The target was bacterial single-stranded DNA-binding protein.

Target sequence: MRDVNSLNKVILIGRLGGNPEVRFLPQSERAIARFSLATNELFYNPNSPENEVRTEWHKIVVWGKLAEFCEKFLTQGKQICIEGKLRTRNWDDKDGNKRTTTEVEALSIVLLGKRDDTRGSSDSYSKPDTSDTYSKPDTDDIPGKKDSPPEIDVNDDDIPF

Starting minibinder sequence: DEARIRALLRRALELARRYLEGESSDEILRQLREVAREARRVADEPEGEEEEDRYYRRNNLFAAIRIILRAVRNMGKSAVATVLRAFEELASQ

Backbone model:
Amino acid sequence: MRDVNSLNKVILIGRLGGNPEVRFLPQSERAIARFSLATNELFYNPNSPENEVRTEWHKIVVWGKLAEFCEKFLTQGKQICIEGKLRTRNWDDKDGNKRTTTEVEALSIVLLGKRDDTRGSSDSYSKPDTSDTYSKPDTDDIPGKKDSPPEIDVNDDDIPF
Amino acid sequence: DEARIRALLRRALELARRYLEGESSDEILRQLREVAREARRVADEPEGEEEEDRYYRRNNLFAAIRIILRAVRNMGKSAVATVLRAFEELASQ
Repeated sequence: MRDVNSLNKVILIGRLGGNPEVRFLPQSERAIARFSLATNELFYNPNSPENEVRTEWHKIVVWGKLAEFCEKFLTQGKQICIEGKLRTRNWDDKDGNKRTTTEVEALSIVLLGKRDDTRGSSDSYSKPDTSDTYSKPDTDDIPGKKDSPPEIDVNDDDIPF
Repeated sequence: DEARIRALLRRALELARRYLEGESSDEILRQLREVAREARRVADEPEGEEEEDRYYRRNNLFAAIRIILRAVRNMGKSAVATVLRAFEELASQ
């Protein structure tokens, strides 16, 4: 049997940046959901005594019954695990420049609890007045990192709305 | 039957822990595949007019078991450890 030794697999654990945008395709009635997912990573900066937190935003695309699950159960801030694959598409921006966009097509989604912290179950979030709860290493080593969550473009050529 | 799948998830998490502790990956993967097959059977059992929410909850737990299997099969131990920690709350209902 002919075999292809390749693997396209992504597993992400992170939080939704906003509520899923869900649409149904007119001819097939197949649902599609799109949302952003944030993952955080500690990054050691040799020029700083503190670790930095680097946030990466991922564009998530979901089809079919799993998209309906997203509409029903996922809201901004929910923690989920996604298993999926990378999909890269090409498009032209409004200035005519060639652009590429990489999305994660989710194949499985696991909703991870009601809140991100069930350890103290009564532990409500504190107001951000605690000065030792953050260290924003705003050293601007992040030009081109990101300014805001990536916008989900539901009007691309791969989604016939 | 949600409780049965959650028990299978606990078994999958224990197998992942044993993998992290150095047990043979071939044997761990064999047992994880058996757990996933049993979880699929339980998830597919007919229950008449099942509520949509119960369907999604059972499939949520089954998806977690599949992800554990794939992490052990395809990813390094640090990724498996992260998955194990993230999924423990889900199993401890």

All structures and binding outcomes described here were predicted by computation, not measured.

## Mutant 1: E89D

The predicted consequence of E89D was essentially unchanged binding. On binder helix 4, Glu89 had only grazed target Gly113, and the shorter Asp89 grazed target Lys114 instead. Keeping the charge at such a peripheral position probably disturbed little. The starting design remained the baseline, the best design so far.

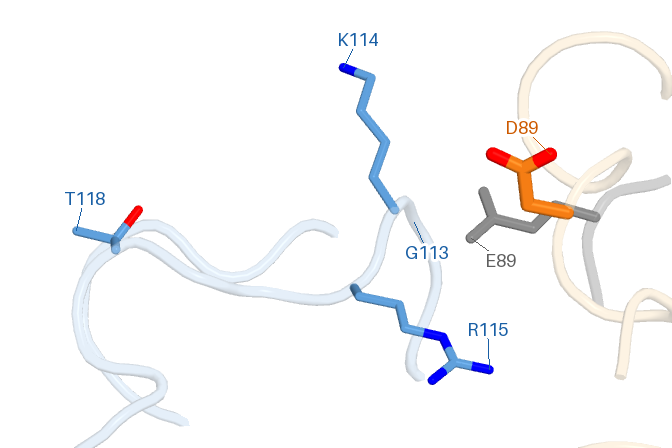
E89D near target Gly113, Lys114 and Arg115, with the old side chain gray, the new one orange and target residues blue. Only one of the repeated predictions is pictured each time, with dashes for its possible hydrogen bonds; the text goes by what most predictions agree on, which may be fewer bonds.

## Mutant 2: D53E, A64V

Against the baseline, the D53E/A64V mutant lost heavily on predicted affinity. On binder helix 3, Asp53 had formed a salt bridge with target Lys72, and Ala64 had rested against target Val110. Both swaps added bulk, but the mutant could not be placed reliably, so the cause stayed uncertain. Neither was kept.

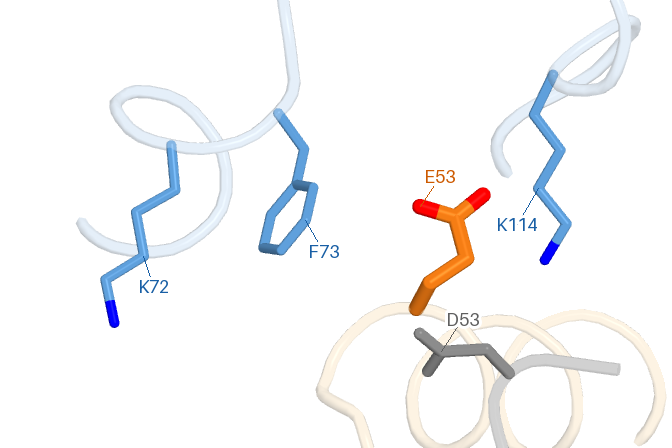
D53E with target Lys72, Phe73 and Lys114.

## Mutant 3: N74H

N74H gave a better predicted binder. Asn74, on binder helix 3, had lacked a steady partner, whereas His74 lay against target Leu7 and Lys9. The larger, flat ring plausibly reached nonpolar surface that the amide had missed. Binder Phe87 also gained target Val110, although binder Ala86 lost target Ile13. This mutant became the baseline.

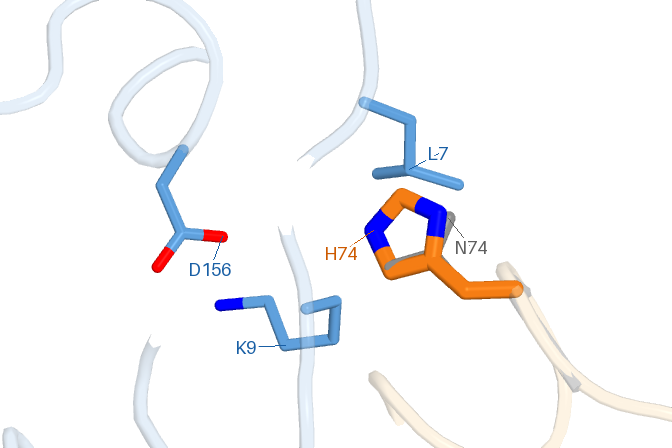
N74H near target Leu7 and Lys9, with the old binder laid onto the new pose.

## Mutant 4: R37F, Y55W, F87W

The modeled complex suggested that R37F, Y55W and F87W together greatly loosened binding. On binder helix 2, Phe37 lost arginine's faint contact with target Pro160. Binder Trp55 reached target Lys65, and binder Trp87 retained target Cys81, Val110 and Leu112. These contacts did not explain the loss, though the binder shifted, perhaps to accommodate the larger rings. The baseline stood.

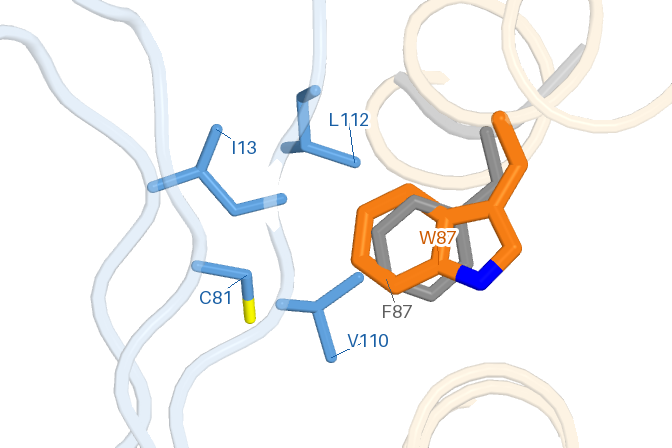
F87W among target Ile13, Cys81, Val110 and Leu112.

## Mutant 5: E52L, Y56Q, A71G

The binder with E52L, Y56Q and A71G, all on helix 3, was expected to bind far less avidly than the baseline. Leu52 could not keep the salt bridge to target Lys72. Gln56 still met target Phe69 and Phe73, but offered those rings a polar amide. Gly71 lost a light touch on target Ile11 and may have destabilized the helix. The pose moved, and all three swaps were dropped.

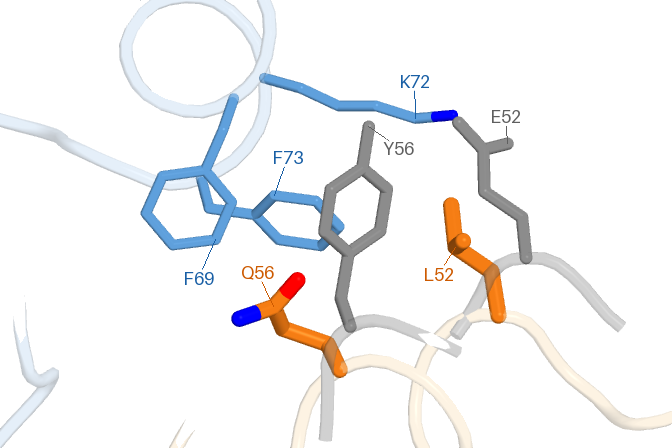
Y56Q and E52L beside target Phe69, Lys72 and Phe73.

## Mutant 6: I67N

I67N appeared, in the model, to impair binding severely. Ile67, on binder helix 3, had nestled among target Ile11, Cys81, Glu83 and Ser108. Asn67 retained only Ser108, through a hydrogen bond, and the binder shifted. That bond apparently could not replace nonpolar packing across the target's strands, so Ile67 stayed.

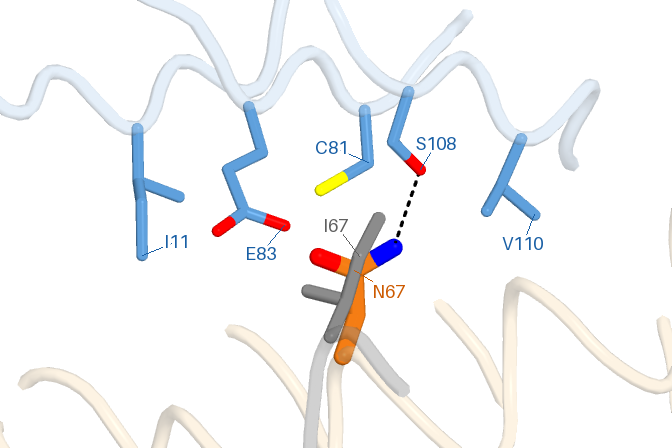
I67N with target Ile11, Cys81, Glu83 and Ser108.

## Mutant 7: R73E, M75F

The computed consequence of R73E and M75F was stronger binding. In a binder loop, Met75 had contacted target Ile11 alone, while Phe75 spread across Lys9, Val10 and Ile11. Binder Arg73 had brushed target Asp158, and Glu73 found no steady partner. Binder Arg70 lost its salt bridge to target Glu83. The ring's broader coverage was a plausible source of the gain, but neither swap was tested alone. Both entered the baseline.

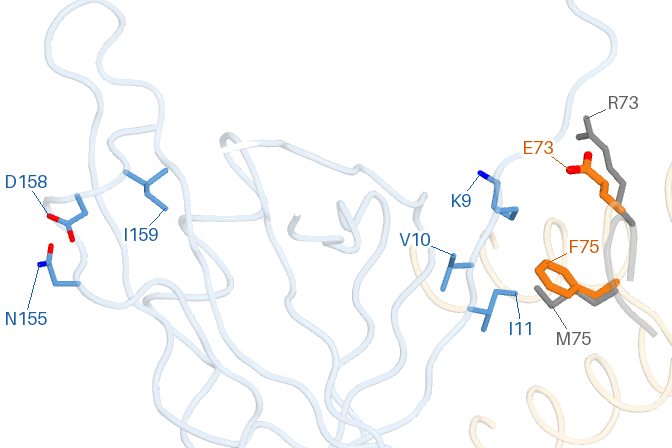
M75F and R73E with target Lys9, Val10, Ile11 and Asp158.

## Mutant 8: A63L, A71D, V83S

Against the baseline, the A63L/A71D/V83S mutant fell far behind on predicted affinity. Binder Leu63 pressed on target Ser108, which alanine had only skimmed. Binder Asp71 and Ser83 brought polar groups near target Ile11 and Ile13, respectively. The pose shifted, and binder Ala64, Ile67 and Phe75 each lost a contact. Crowding or mismatched polarity could have been responsible, and none of the swaps was kept.

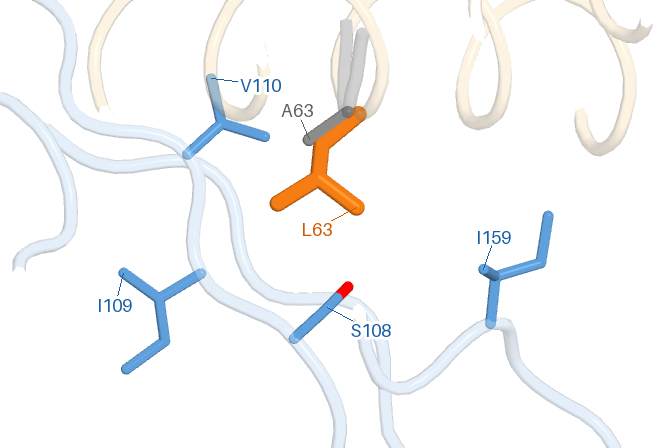
A63L near target Ser108, Ile109 and Val110, with the old binder laid onto the new pose.

## Mutant 9: R70H, T82R

R70H with T82R gave no real change in predicted binding. Binder His70 still lay against target Glu83, without arginine's positive charge beside target Lys9. On binder helix 4, Arg82 grazed target Ile13, as threonine had. Binder Arg66 gained a salt bridge to target Glu83 while binder Phe75 lost target Val10, so small effects may have canceled. The baseline was unchanged.

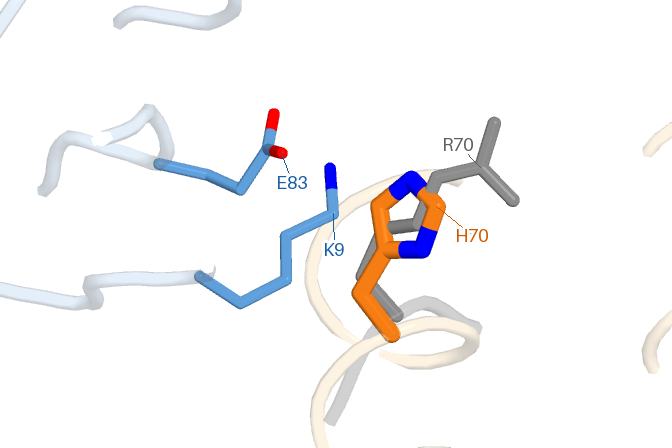
R70H beside target Lys9 and Glu83.

## Mutant 10: V83E, F87D

Modeling suggested that V83E and F87D, both on binder helix 4, loosened binding drastically. Phe87 had covered target Cys81, Val110 and Leu112, and Val83 had lightly touched target Ile11. No reliable pose emerged. Carboxylates are costly to strip of water, and this nonpolar patch probably offered nothing in return. Both swaps were discarded.

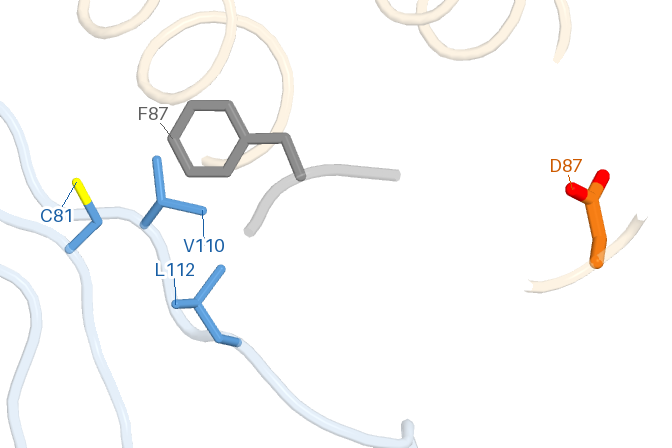
F87D with target Cys81, Val110 and Leu112, the mutant laid onto the earlier design's pose.

## Mutant 11: Y56M, N60A

The binder with Y56M and N60A was predicted to bind much less avidly than the baseline. Binder Met56 kept target Phe69 and Phe73 but lost Lys72. Asn60, on binder helix 3, had leaned on target Val110 and hydrogen-bonded to the backbone of target Leu111. Ala60 scarcely reached Val110 and could not form that bond, a likely contributor to the loss. The baseline stood.

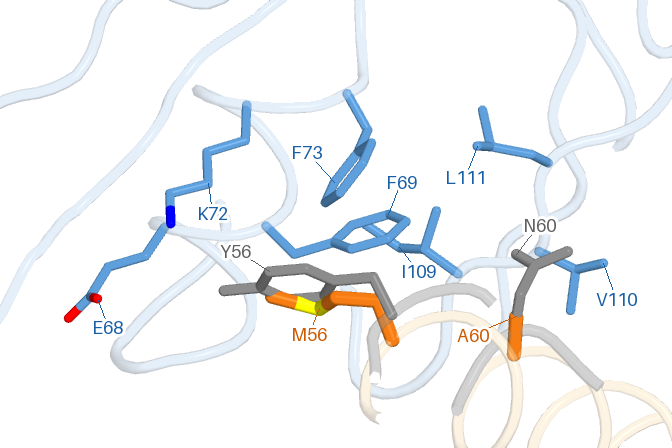
Y56M and N60A with target Phe69, Lys72, Phe73, Val110 and Leu111.

## Mutant 12: R66I, T82R, E89D

R66I, T82R and E89D together appeared to improve predicted binding. On binder helix 3, Arg66 had skimmed target Leu107 and Ser108, and Ile66 skimmed target Glu83 and Ser108. Binder Arg82 now settled against target Ile13, while binder Asp89 had no steady partner.

Elsewhere, binder Glu52 left target Lys72 for Phe73, binder Asp53 formed a salt bridge with target Arg115, and binder Tyr55 gained target Phe69. Because E89D and T82R had appeared in neutral mutants, R66I may have driven the rearrangement, but it was never isolated. All three entered the baseline.

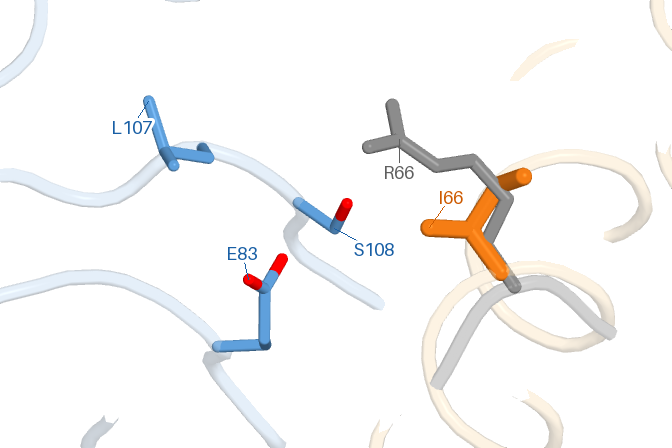
R66I near target Glu83, Leu107 and Ser108.

## Mutant 13: Y56M, R82A

The predicted consequence of Y56M and R82A was roughly preserved binding. Binder Met56 held target Phe73 and Leu111 and traded Arg115 for Phe69. Binder Ala82 hardly reached target Ile13, and binder Asp53 lost its salt bridge. Methionine thus seemed an adequate nonpolar substitute, pointing to N60A as the main problem in mutant 11, albeit on a different background. Neither swap was carried forward.

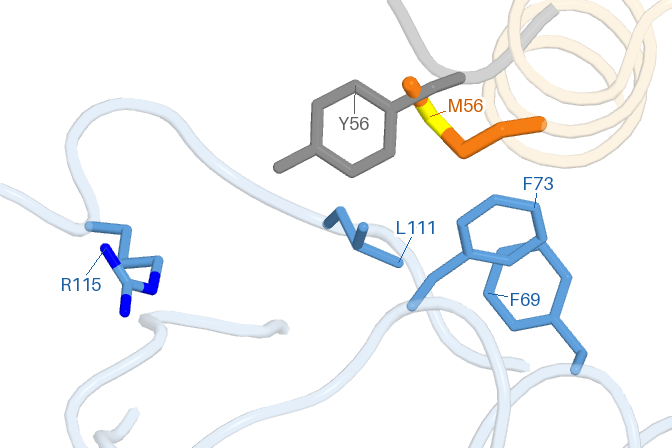
Y56M among target Phe69, Phe73, Leu111 and Arg115.

## Mutant 14: Y55L, N60I, A64V

Against the baseline, the Y55L/N60I/A64V mutant lost badly on computed affinity. Binder Tyr55 had covered target Phe69, Lys72 and Phe73, and binder Ile60 lacked the amide that had bonded to target Leu111. Without a trustworthy pose, blame could not be assigned, although replacing Asn60 and introducing Val64 had each accompanied an earlier large loss. The swaps were dropped.

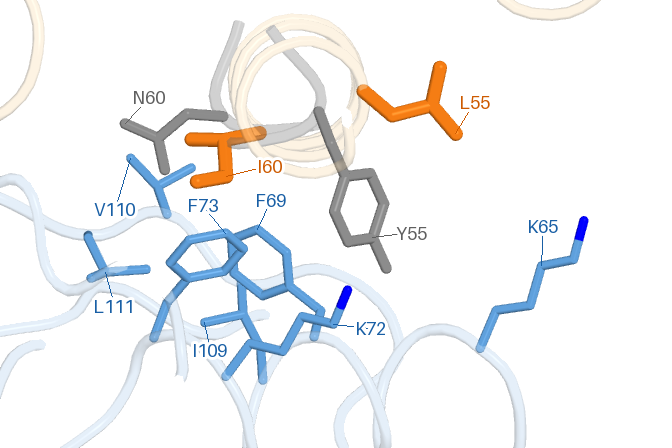
N60I and Y55L with target Phe69, Phe73, Val110 and Leu111, the mutant laid onto the earlier design's pose.

## Mutant 15: I67L

I67L gave a worse predicted binder. Binder Leu67 kept target Cys81 and Glu83 and gained Ile11, but lost Ile82 and Ser108. The pose shifted, undoing several contacts gained in mutant 12. The penalty was milder than for asparagine, suggesting that nonpolar character mattered here and that branching mattered too. Ile67 was retained.

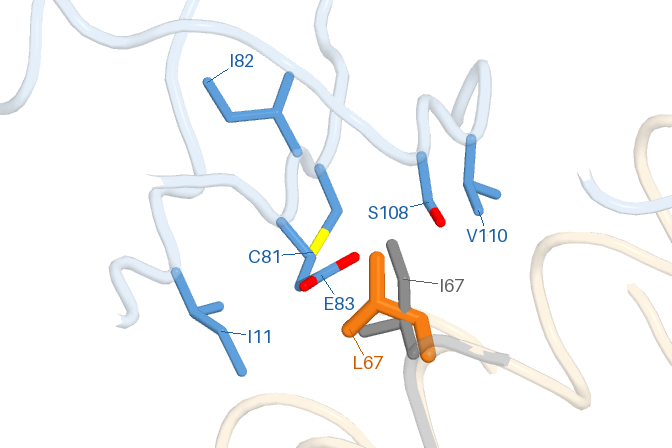
I67L among target Ile11, Cys81, Ile82, Glu83 and Ser108.

## The final design

The best design overall was mutant 12, carrying R66I, R73E, N74H, M75F, T82R and E89D. It was predicted to bind far better than the starting design, with a confidently modeled interface.

Final sequence: DEARIRALLRRALELARRYLEGESSDEILRQLREVAREARRVADEPEGEEEEDRYYRRNNLFAAIIIILRAVEHFGKSAVARVLRAFEDLASQ

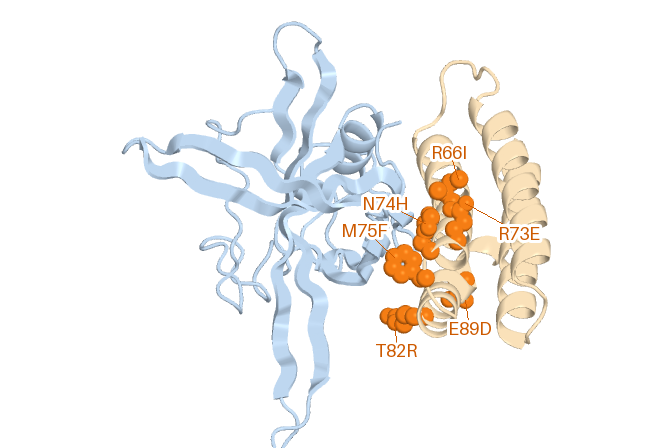
The final complex, with the target pale blue, the binder pale orange and side chains that differ from the start as orange spheres.

The predictions favored nonpolar coverage of the target's strands: binder Ile67 against target Cys81 and its neighbors, and binder Phe87 against target Cys81, Val110 and Leu112. They also favored an amide at binder position 60 to bond with the target Leu111 backbone. At one end of helix 3, binder Tyr55 and either tyrosine or methionine at 56 suited the patch around target Phe69 and Phe73. At the other, the rings of binder His74 and Phe75 suited the stretch from target Leu7 to Ile11.

On the binder, the predictions argued against asparagine or even leucine at 67. Less certainly, because those swaps came in groups, they disfavored replacing Asn60, adding bulk at 63, 64 or 87, and placing polar or acidic side chains at 71, 83 or 87.